The target is a SLAP domain-containing protein from Bacillaceae. The site addressed here by a nanobody combines a group of strands with a neighbouring helix and loops.

Target sequence: MQTIHLQSAWKKTIAEGDLNELKALLVVGKTERFIPYRQAFNHQGDLLVTVLIQNLSSVGDVWDTKLVAYVEEGKTIAECSFSIDTVPPNTSMPWTFIFPKDRFIQTPMKTGKLEER

Starting nanobody: EVQLVESGGGLVQPGGSLRLSCAASGRTFSKRDMAWYRQAPGKGRELVAGINPGGSTGYADSVKGRFTISRDNAKNTLYLQMNSLRPEDTAVYYCAAAPEGILLLSLRQPDLPDYWGQGTLVTVSS

Computed backbone of the complex, before any changes:
Amino acid sequence: MQTIHLQSAWKKTIAEGDLNELKALLVVGKTERFIPYRQAFNHQGDLLVTVLIQNLSSVGDVWDTKLVAYVEEGKTIAECSFSIDTVPPNTSMPWTFIFPKDRFIQTPMKTGKLEER
Amino acid sequence: EVQLVESGGGLVQPGGSLRLSCAASGRTFSKRDMAWYRQAPGKGRELVAGINPGGSTGYADSVKGRFTISRDNAKNTLYLQMNSLRPEDTAVYYCAAAPEGILLLSLRQPDLPDYWGQGTLVTVSS
């Protein structure tokens, strides 16, 4: 059974409505590594992509540095390397990936998704 | 378009208290998650405390129970009350504002805020 992993010091910072939205993303049978949740731009024009990182296995998912692409309709829009916290076994962890504007291959125009490379 | 100015840093003995203030410009302060970060010499920047527009708060384990974050949306001011200070609290403290639409818990990612103050030095030394 998948649960949402929140660091204990920060459990109370999430609005109940946001937590319920994240929980609704946990659908039985869904196996994607990244479940899309939100996109935004910061004032510098960088793309912020918030997802649930899914670990369906019984071991911790250790992230040293991984190449992650933001993709719209099958086309890679941006690609960067990221290091993130370990995702505990059998959990899904919210995480925001930041793609700097100077890394855009094309202008983001739609809601896309992330792919591990 | 948002400017953040910290004040209240200084030299204090262990066990002492300080109150940091962060004056924000711009009308969007009340809509943003706000946070305090700190950076000790030779170390990475770390999240100390965060607060959402509605007043929900989060704290690093190292400061929980000793530090209190608060905000006054009418005055566009963010505060950090620091009690029971220890030498390991010595750092430059930064006020930061998150982009709108971001989860407060994501502020553990120190590259997430898009506006930063200049920093104010807190030294805890006997």
């Amino acid at each position: 059974m998948q649960t949402i992993h929140l660091q204990s010091a920060w459990k109370k910072t999430i609005a109940e409505g946001d937590l319920n939205e994240l929980k609704a993303l946990l659908v039985v049978g869904k196996t994607e590594r990244f479940i899309p949740y939100r996109q935004a731009f910061n004032h510098q024009g960088d793309l912020l992509v918030t997802v649930l990182i899914q670990n369906l296995s019984s071991v911790g998912d250790v992230w040293d540095t991984k190449l992650v692409a933001y993709v719209e309709e099958g086309k890679t829009i941006a690609e960067c390397s990221f290091s993130i916290d370990t995702v505990p076994p059998n959990t899904s962890m919210p995480w925001t990936f930041i793609f700097p504007k100077d890394r855009f291959i094309q202008t983001p125009m739609k809601t896309g998704k992330l792919e591990e490379r | 378009e948002v400017q953040l100015v910290e004040s209240g840093g200084g030299l204090v003995q262990p066990g002492g208290s300080l109150r940091l203030s962060c004056a924000a410009s711009g009308r969007t302060f009340s809509k943003r998650d706000m946070a305090w970060y700190r950076q000790a010499p030779g170390k990475g920047r770390e999240l100390v405390a965060g607060i959402n527009p509605g007043g929900s708060t989060g704290y690093a384990d190292s400061v929980k129970g000793r530090f209190t974050i608060s905000r006054d949306n009418a005055k566009n001011t963010l505060y950090l009350q620091m009690n029971s200070l220890r030498p390991e609290d010595t750092a430059v403290y930064y006020c930061a504002a998150a982009p709108e639409g971001i989860l407060l818990l994501s502020l553990r990612q120190p590259d997430l805020p898009d506006y930063w103050g200049q920093g104010t030095l807190v030294t805890v030394s006997s």

Residues are numbered sequentially along each chain, not by an antibody scheme. All structures and binding outcomes below came from computation rather than experiment.

In the starting model, the nanobody's CDR3 loop made most of the contacts. It reached the target's strands around Leu48 and Thr96, its helix at Asp18, and its loops at Trp10 and His43. Each mutant carried one replacement in the nanobody and was compared with the current lead, the best design up to that point.

## Mutant 1: Gln109→Ile

Gln109, in CDR3, lay against target Trp95 and Thr96 and hydrogen-bonded to the Thr96 backbone. With isoleucine there, computed binding went down sharply, and the starting design remained the current lead. The mutant could not be placed reliably on the target. Isoleucine has no side-chain amide, so losing the hydrogen bond was a likely cause.

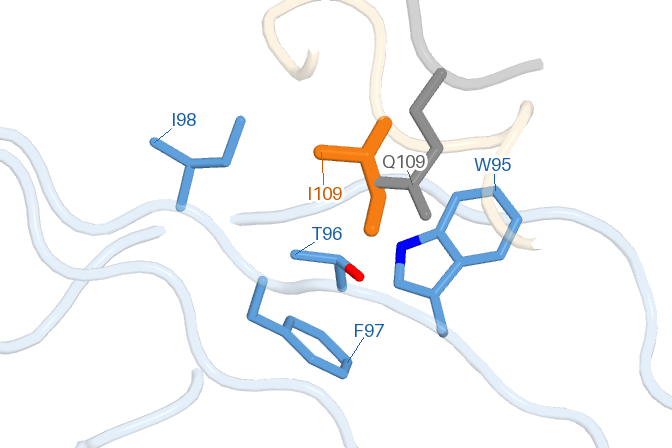
Gln109→Ile laid onto the earlier design's pose, with the old side chain in gray, the new one in orange, and target Trp95, Thr96, Phe97 and Ile98 in blue. Only one of the repeated predictions is pictured each time, with dashes for its possible hydrogen bonds; a bond that most other predictions lack is treated as absent in the text.

## Mutant 2: Arg108→Leu

Arg108 of CDR3 touched target Gln7 and Trp10 and formed a salt bridge with target Asp85. The leucine mutant came out ahead in the prediction and became the current lead. Leu108 kept the Gln7 and Trp10 contacts without the salt bridge, while nanobody Leu112 lost touch with target Ile98. A compact nonpolar side chain probably suited the tryptophan ring better than a long, charged one.

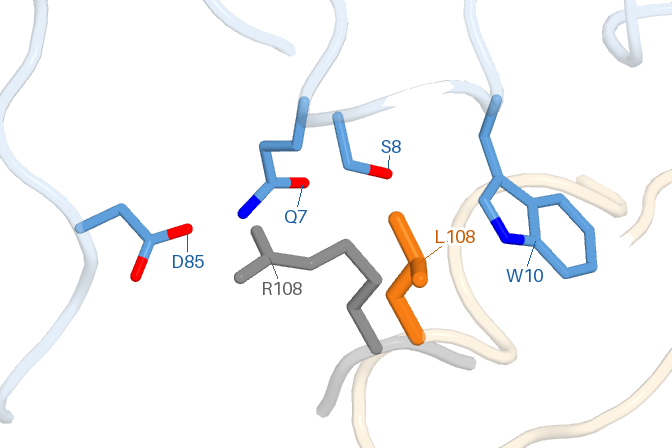
Arg108→Leu beside target Gln7, Ser8, Trp10 and Asp85.

## Mutant 3: Gly101→Asp

In the current lead, CDR3 residue Gly101 only grazed target Arg38. Aspartate left computed binding about level and was not kept. It brushed target Arg38 and Ala40 but formed no salt bridge, which may be why the added charge brought nothing.

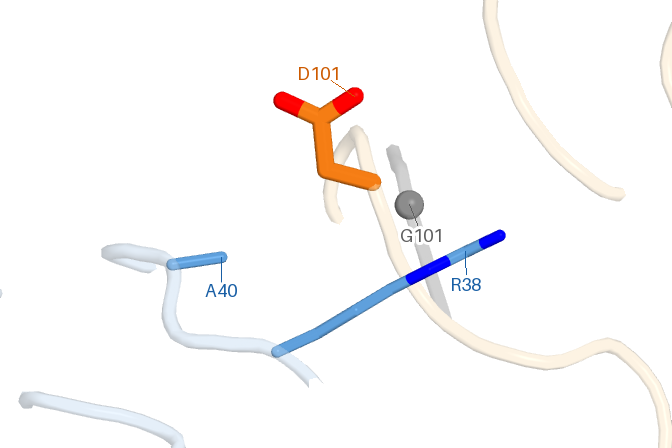
Gly101→Asp with target Arg38 and Ala40.

## Mutant 4: Gly58→Asn

Gly58, in CDR2, made faint contact with target Trp10 and Thr13. The asparagine mutant came out behind in the prediction and was set aside. Asn58 rested more fully on both residues, and nanobody Leu112 regained target Ile98, so the contacts did not explain the decline.

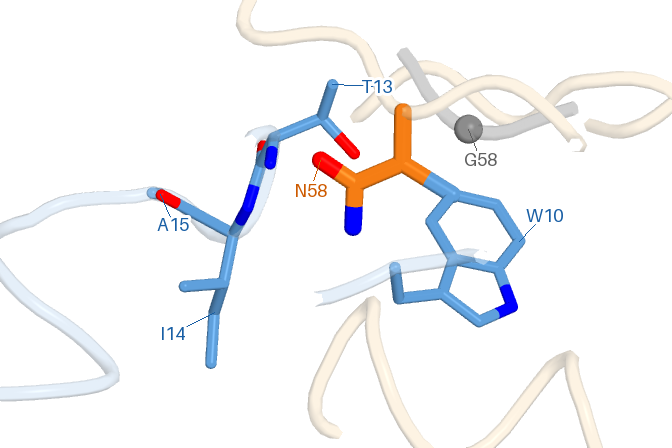
Gly58→Asn near target Trp10, Thr13, Ile14 and Ala15.

## Mutant 5: Leu103→Ile

Leu103 of CDR3 sat against Asp18 in the target's helix and Tyr37 in one of its strands. Isoleucine made no appreciable difference to the prediction, and leucine stayed. The same two contacts persisted, suggesting that this spot tolerated either branching pattern.

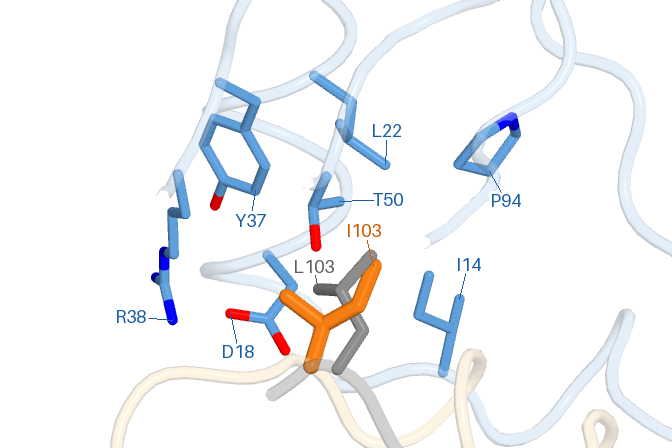
Leu103→Ile among target residues including Asp18, Tyr37, Arg38 and Thr50.

## Mutant 6: Asp114→Thr

Asp114, late in CDR3, contacted target Asn42 and His43, with hydrogen bonds to both the backbone and side chain of His43. Computed binding went far down with threonine, and the replacement was rejected. Thr114 held no stable contact and the nanobody shifted: its Pro113 met target Asn42, its Ser106 lost a hydrogen bond to target Thr96, and its Leu112 left target Leu48. The aspartate's bonds appeared to help hold the whole loop in position.

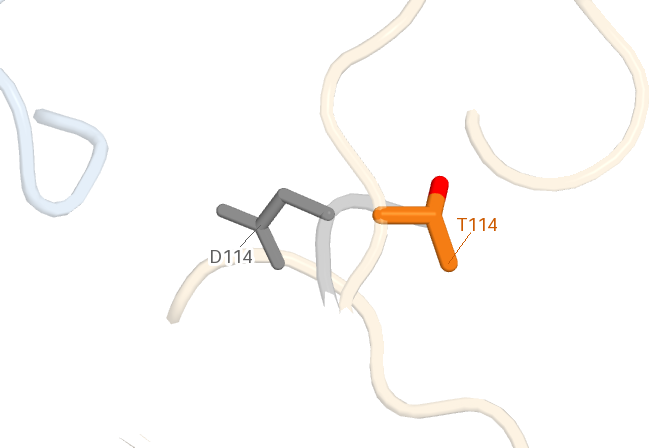
Asp114→Thr with the old binder laid onto the new pose and no target residue near enough to draw.

## Mutant 7: Gln109→Trp

Tryptophan took the place of the CDR3 glutamine that touched target Trp95 and bonded to the Thr96 backbone. This mutant came out far behind in the prediction and was dropped. No dependable binding pose emerged. The bulky ring presumably could not reproduce glutamine's hydrogen-bond geometry.

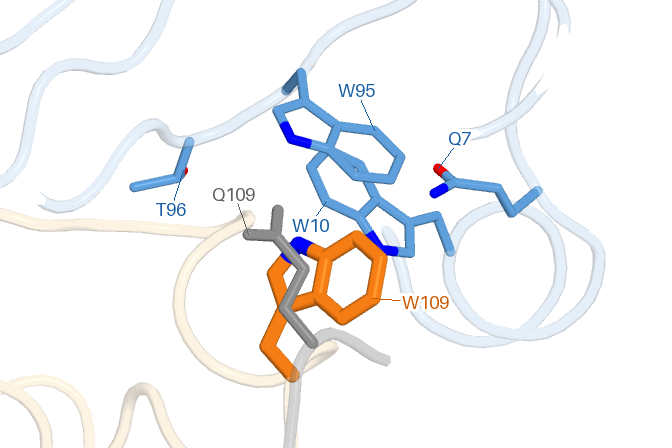
Gln109→Trp with target Gln7, Trp10, Trp95 and Thr96.

## Mutant 8: Leu112→Trp

CDR3 residue Leu112 rested on Leu48 and Thr96 in the target's strands. Tryptophan sent computed binding steeply down, leaving the current lead unchanged. The modelled complex was too uncertain to assign contacts, but the ring may have been too large for the space over the strands.

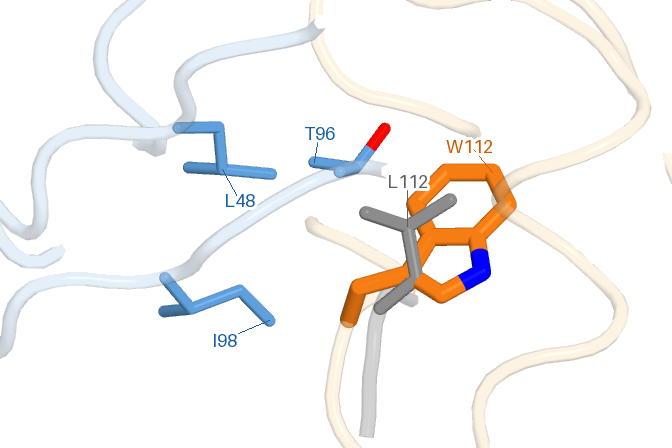
Leu112→Trp with target Leu48, Thr96 and Ile98.

## Mutant 9: Leu104→Thr

Leu104, in CDR3, leaned on target Trp10 in the current lead. With threonine, computed binding went down, so leucine was retained. Thr104 contacted target Thr13 and hydrogen-bonded to its backbone, as nanobody Asn52 now also did. Nanobody Leu112 regained target Ile98, while Pro99 parted from target Asn42. The new polar bonds apparently did not repay the loss of leucine's nonpolar packing.

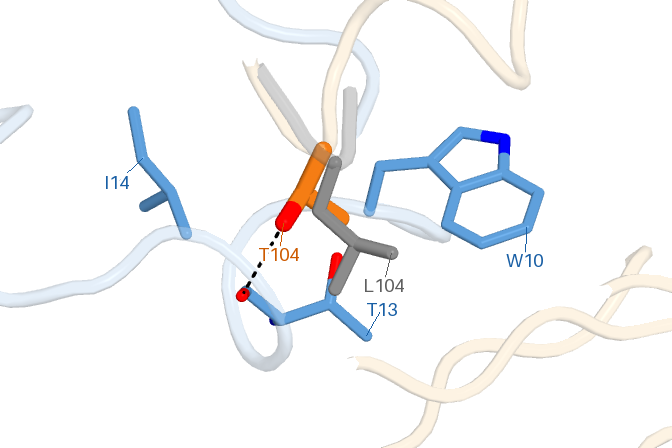
Leu104→Thr beside target Trp10, Thr13 and Ile14.

## Mutant 10: Gln109→Asn

This replacement kept the amide of Gln109, the CDR3 partner of target Trp95 and Thr96, but shortened the side chain by one carbon. The mutant fell behind in the prediction and was not carried forward. Asn109 still touched Trp95 but lost both the packing and the hydrogen bond at Thr96. Together with the isoleucine and tryptophan results, this suggested that the position needed an amide with glutamine's reach.

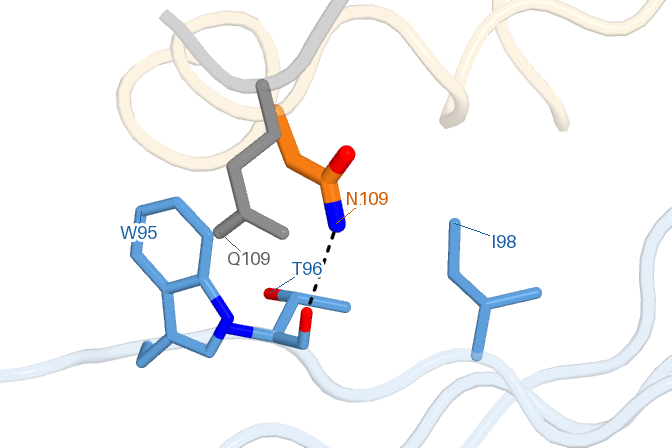
Gln109→Asn near target Trp95, Thr96 and Ile98.

## Mutant 11: Leu112→Ile

Leu112, lying over target Leu48 and Thr96, was exchanged for its isomer. Computed binding went up, and Ile112 joined Leu108 in the current lead. The new side chain kept both contacts and added target Ile98. Given the tryptophan result, the gain probably reflected a better-fitting shape at the same modest size.

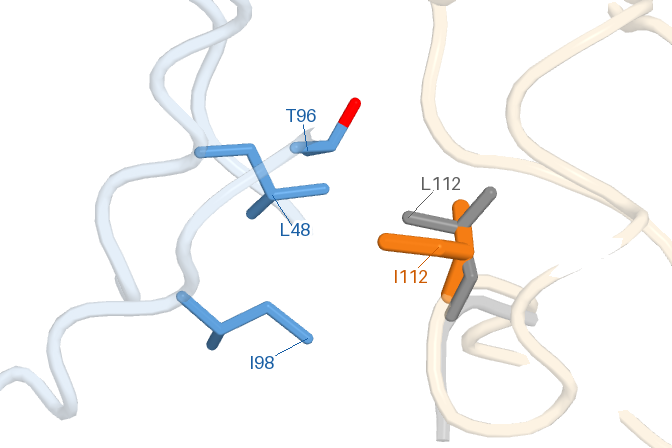
Leu112→Ile with target Leu48, Thr96 and Ile98.

## Mutant 12: Leu103→Pro

Leu103 of CDR3 now touched target Asp18, Tyr37 and Arg38. Proline came out ahead in the prediction and was added to the current lead. Pro103 lay against target Tyr37, Arg38 and Thr50. Its nanobody neighbours also adjusted: Ile102 reached target Ala40, Leu104 traded target Trp10 for Ala15, and the Leu105 backbone hydrogen-bonded to target Asp18. Nanobody Asp61 and Asp111 lost their respective contacts with target Ala9 and Ile98. Since isoleucine had changed little here, proline's restriction of the backbone may have favored a loop shape that fitted the site.

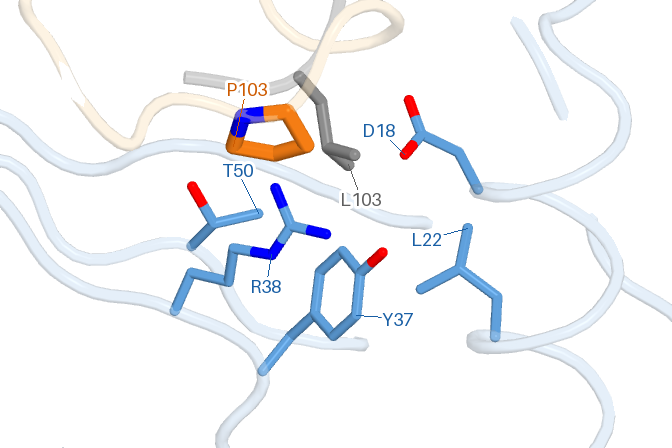
Leu103→Pro among target Asp18, Leu22, Tyr37, Arg38 and Thr50.

## Mutant 13: Tyr59→His

Tyr59, in CDR2, hydrogen-bonded through its backbone to target Thr13. The histidine mutant was about even with the current lead in the prediction and was not adopted. His59 only skimmed target Ala9 and Thr13, and the links from nanobody Leu104 to target Ala15 and from Leu105 to target Asp18 disappeared. Those interactions seemed to carry little weight.

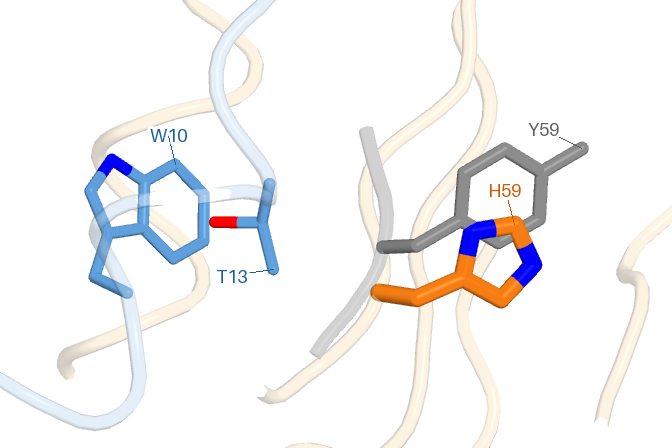
Tyr59→His beside target Trp10 and Thr13.

## Mutant 14: Asp114→His

Histidine replaced the CDR3 aspartate that contacted target Asn42 and hydrogen-bonded to His43. The prediction put this mutant far behind, and Asp114 stayed. The model settled on no trustworthy pose. As with threonine, the likely cause was removal of a carboxylate well placed to accept hydrogen bonds from this target loop.

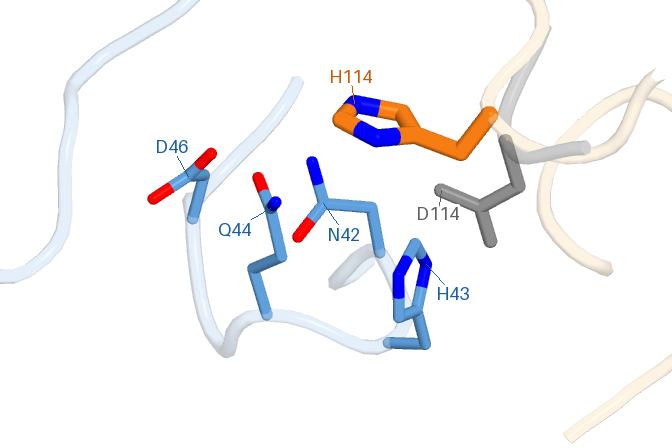
Asp114→His with target Asn42, His43, Gln44 and Asp46.

## Mutant 15: Tyr59→Trp

Tyr59, with its backbone bond to target Thr13, was replaced by a larger aromatic residue. Computed binding held roughly steady, and the current lead stood. Trp59 made the same bond, consistent with a CDR2 position where the choice of ring mattered little.

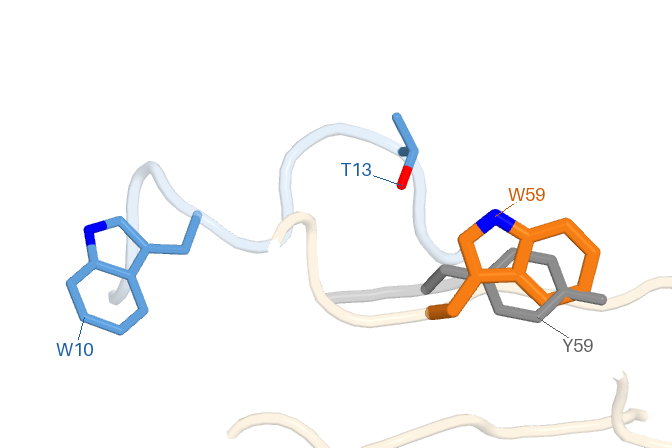
Tyr59→Trp beside target Trp10 and Thr13.

## Mutant 16: Ile102→Val

Ile102 of CDR3 sat against target Ala40 and Leu48. Trimming it to valine left the prediction essentially unchanged, and isoleucine remained. Val102 made only light contact with target Arg38, Ala40 and Leu48, so close packing here probably contributed little.

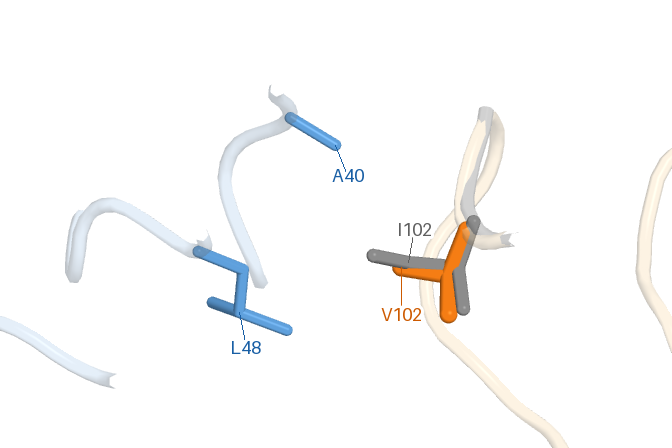
Ile102→Val near target Ala40 and Leu48.

## Mutant 17: Gly58→Trp

In CDR2, Gly58 now just brushed target Trp10. With tryptophan, computed binding stayed about where it was, and the replacement was not kept. Trp58 lay against target Trp10 and Ile14, while nanobody Leu105 lost its backbone bond to target Asp18. Tolerance of so large a residue argued against simple crowding as the reason for the earlier asparagine result.

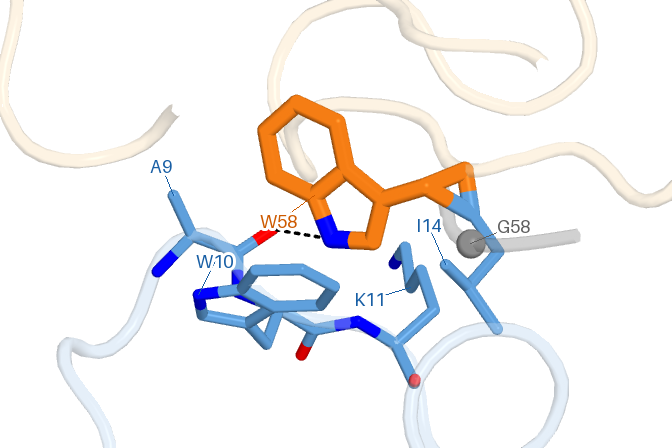
Gly58→Trp with target Ala9, Trp10, Lys11 and Ile14.

## The best design and what the predictions favored

The best design carried Leu103→Pro + Arg108→Leu + Leu112→Ile. It came out far ahead of the starting nanobody in the prediction, with a confidently modelled interface.

Final nanobody: EVQLVESGGGLVQPGGSLRLSCAASGRTFSKRDMAWYRQAPGKGRELVAGINPGGSTGYADSVKGRFTISRDNAKNTLYLQMNSLRPEDTAVYYCAAAPEGIPLLSLLQPDIPDYWGQGTLVTVSS

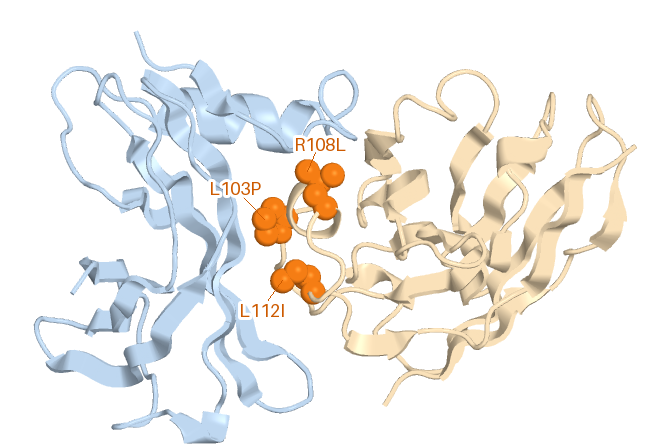
The whole final complex, with the target in pale blue, the nanobody in pale orange, and the side chains that differ from the start as orange spheres.

The predictions favored an interface carried by CDR3 and secured by two polar residues: Gln109, reaching the backbone of target Thr96, and Asp114, bonding to target His43. Every replacement tried at either position lowered computed binding, usually by a lot.

Around these, the predictions favored nonpolar side chains of modest size: leucine at nanobody position 108 against target Trp10, isoleucine at 112 over target Leu48, Thr96 and Ile98, proline at 103 beside target Tyr37, and leucine at 104. The replacements tried at nanobody positions 59, 101 and 102 made little difference. Besides disturbing Gln109 or Asp114, the changes that the predictions argued against were tryptophan at 112, threonine at 104 and asparagine at 58. The last two showed that new contacts in a model need not mean stronger predicted binding.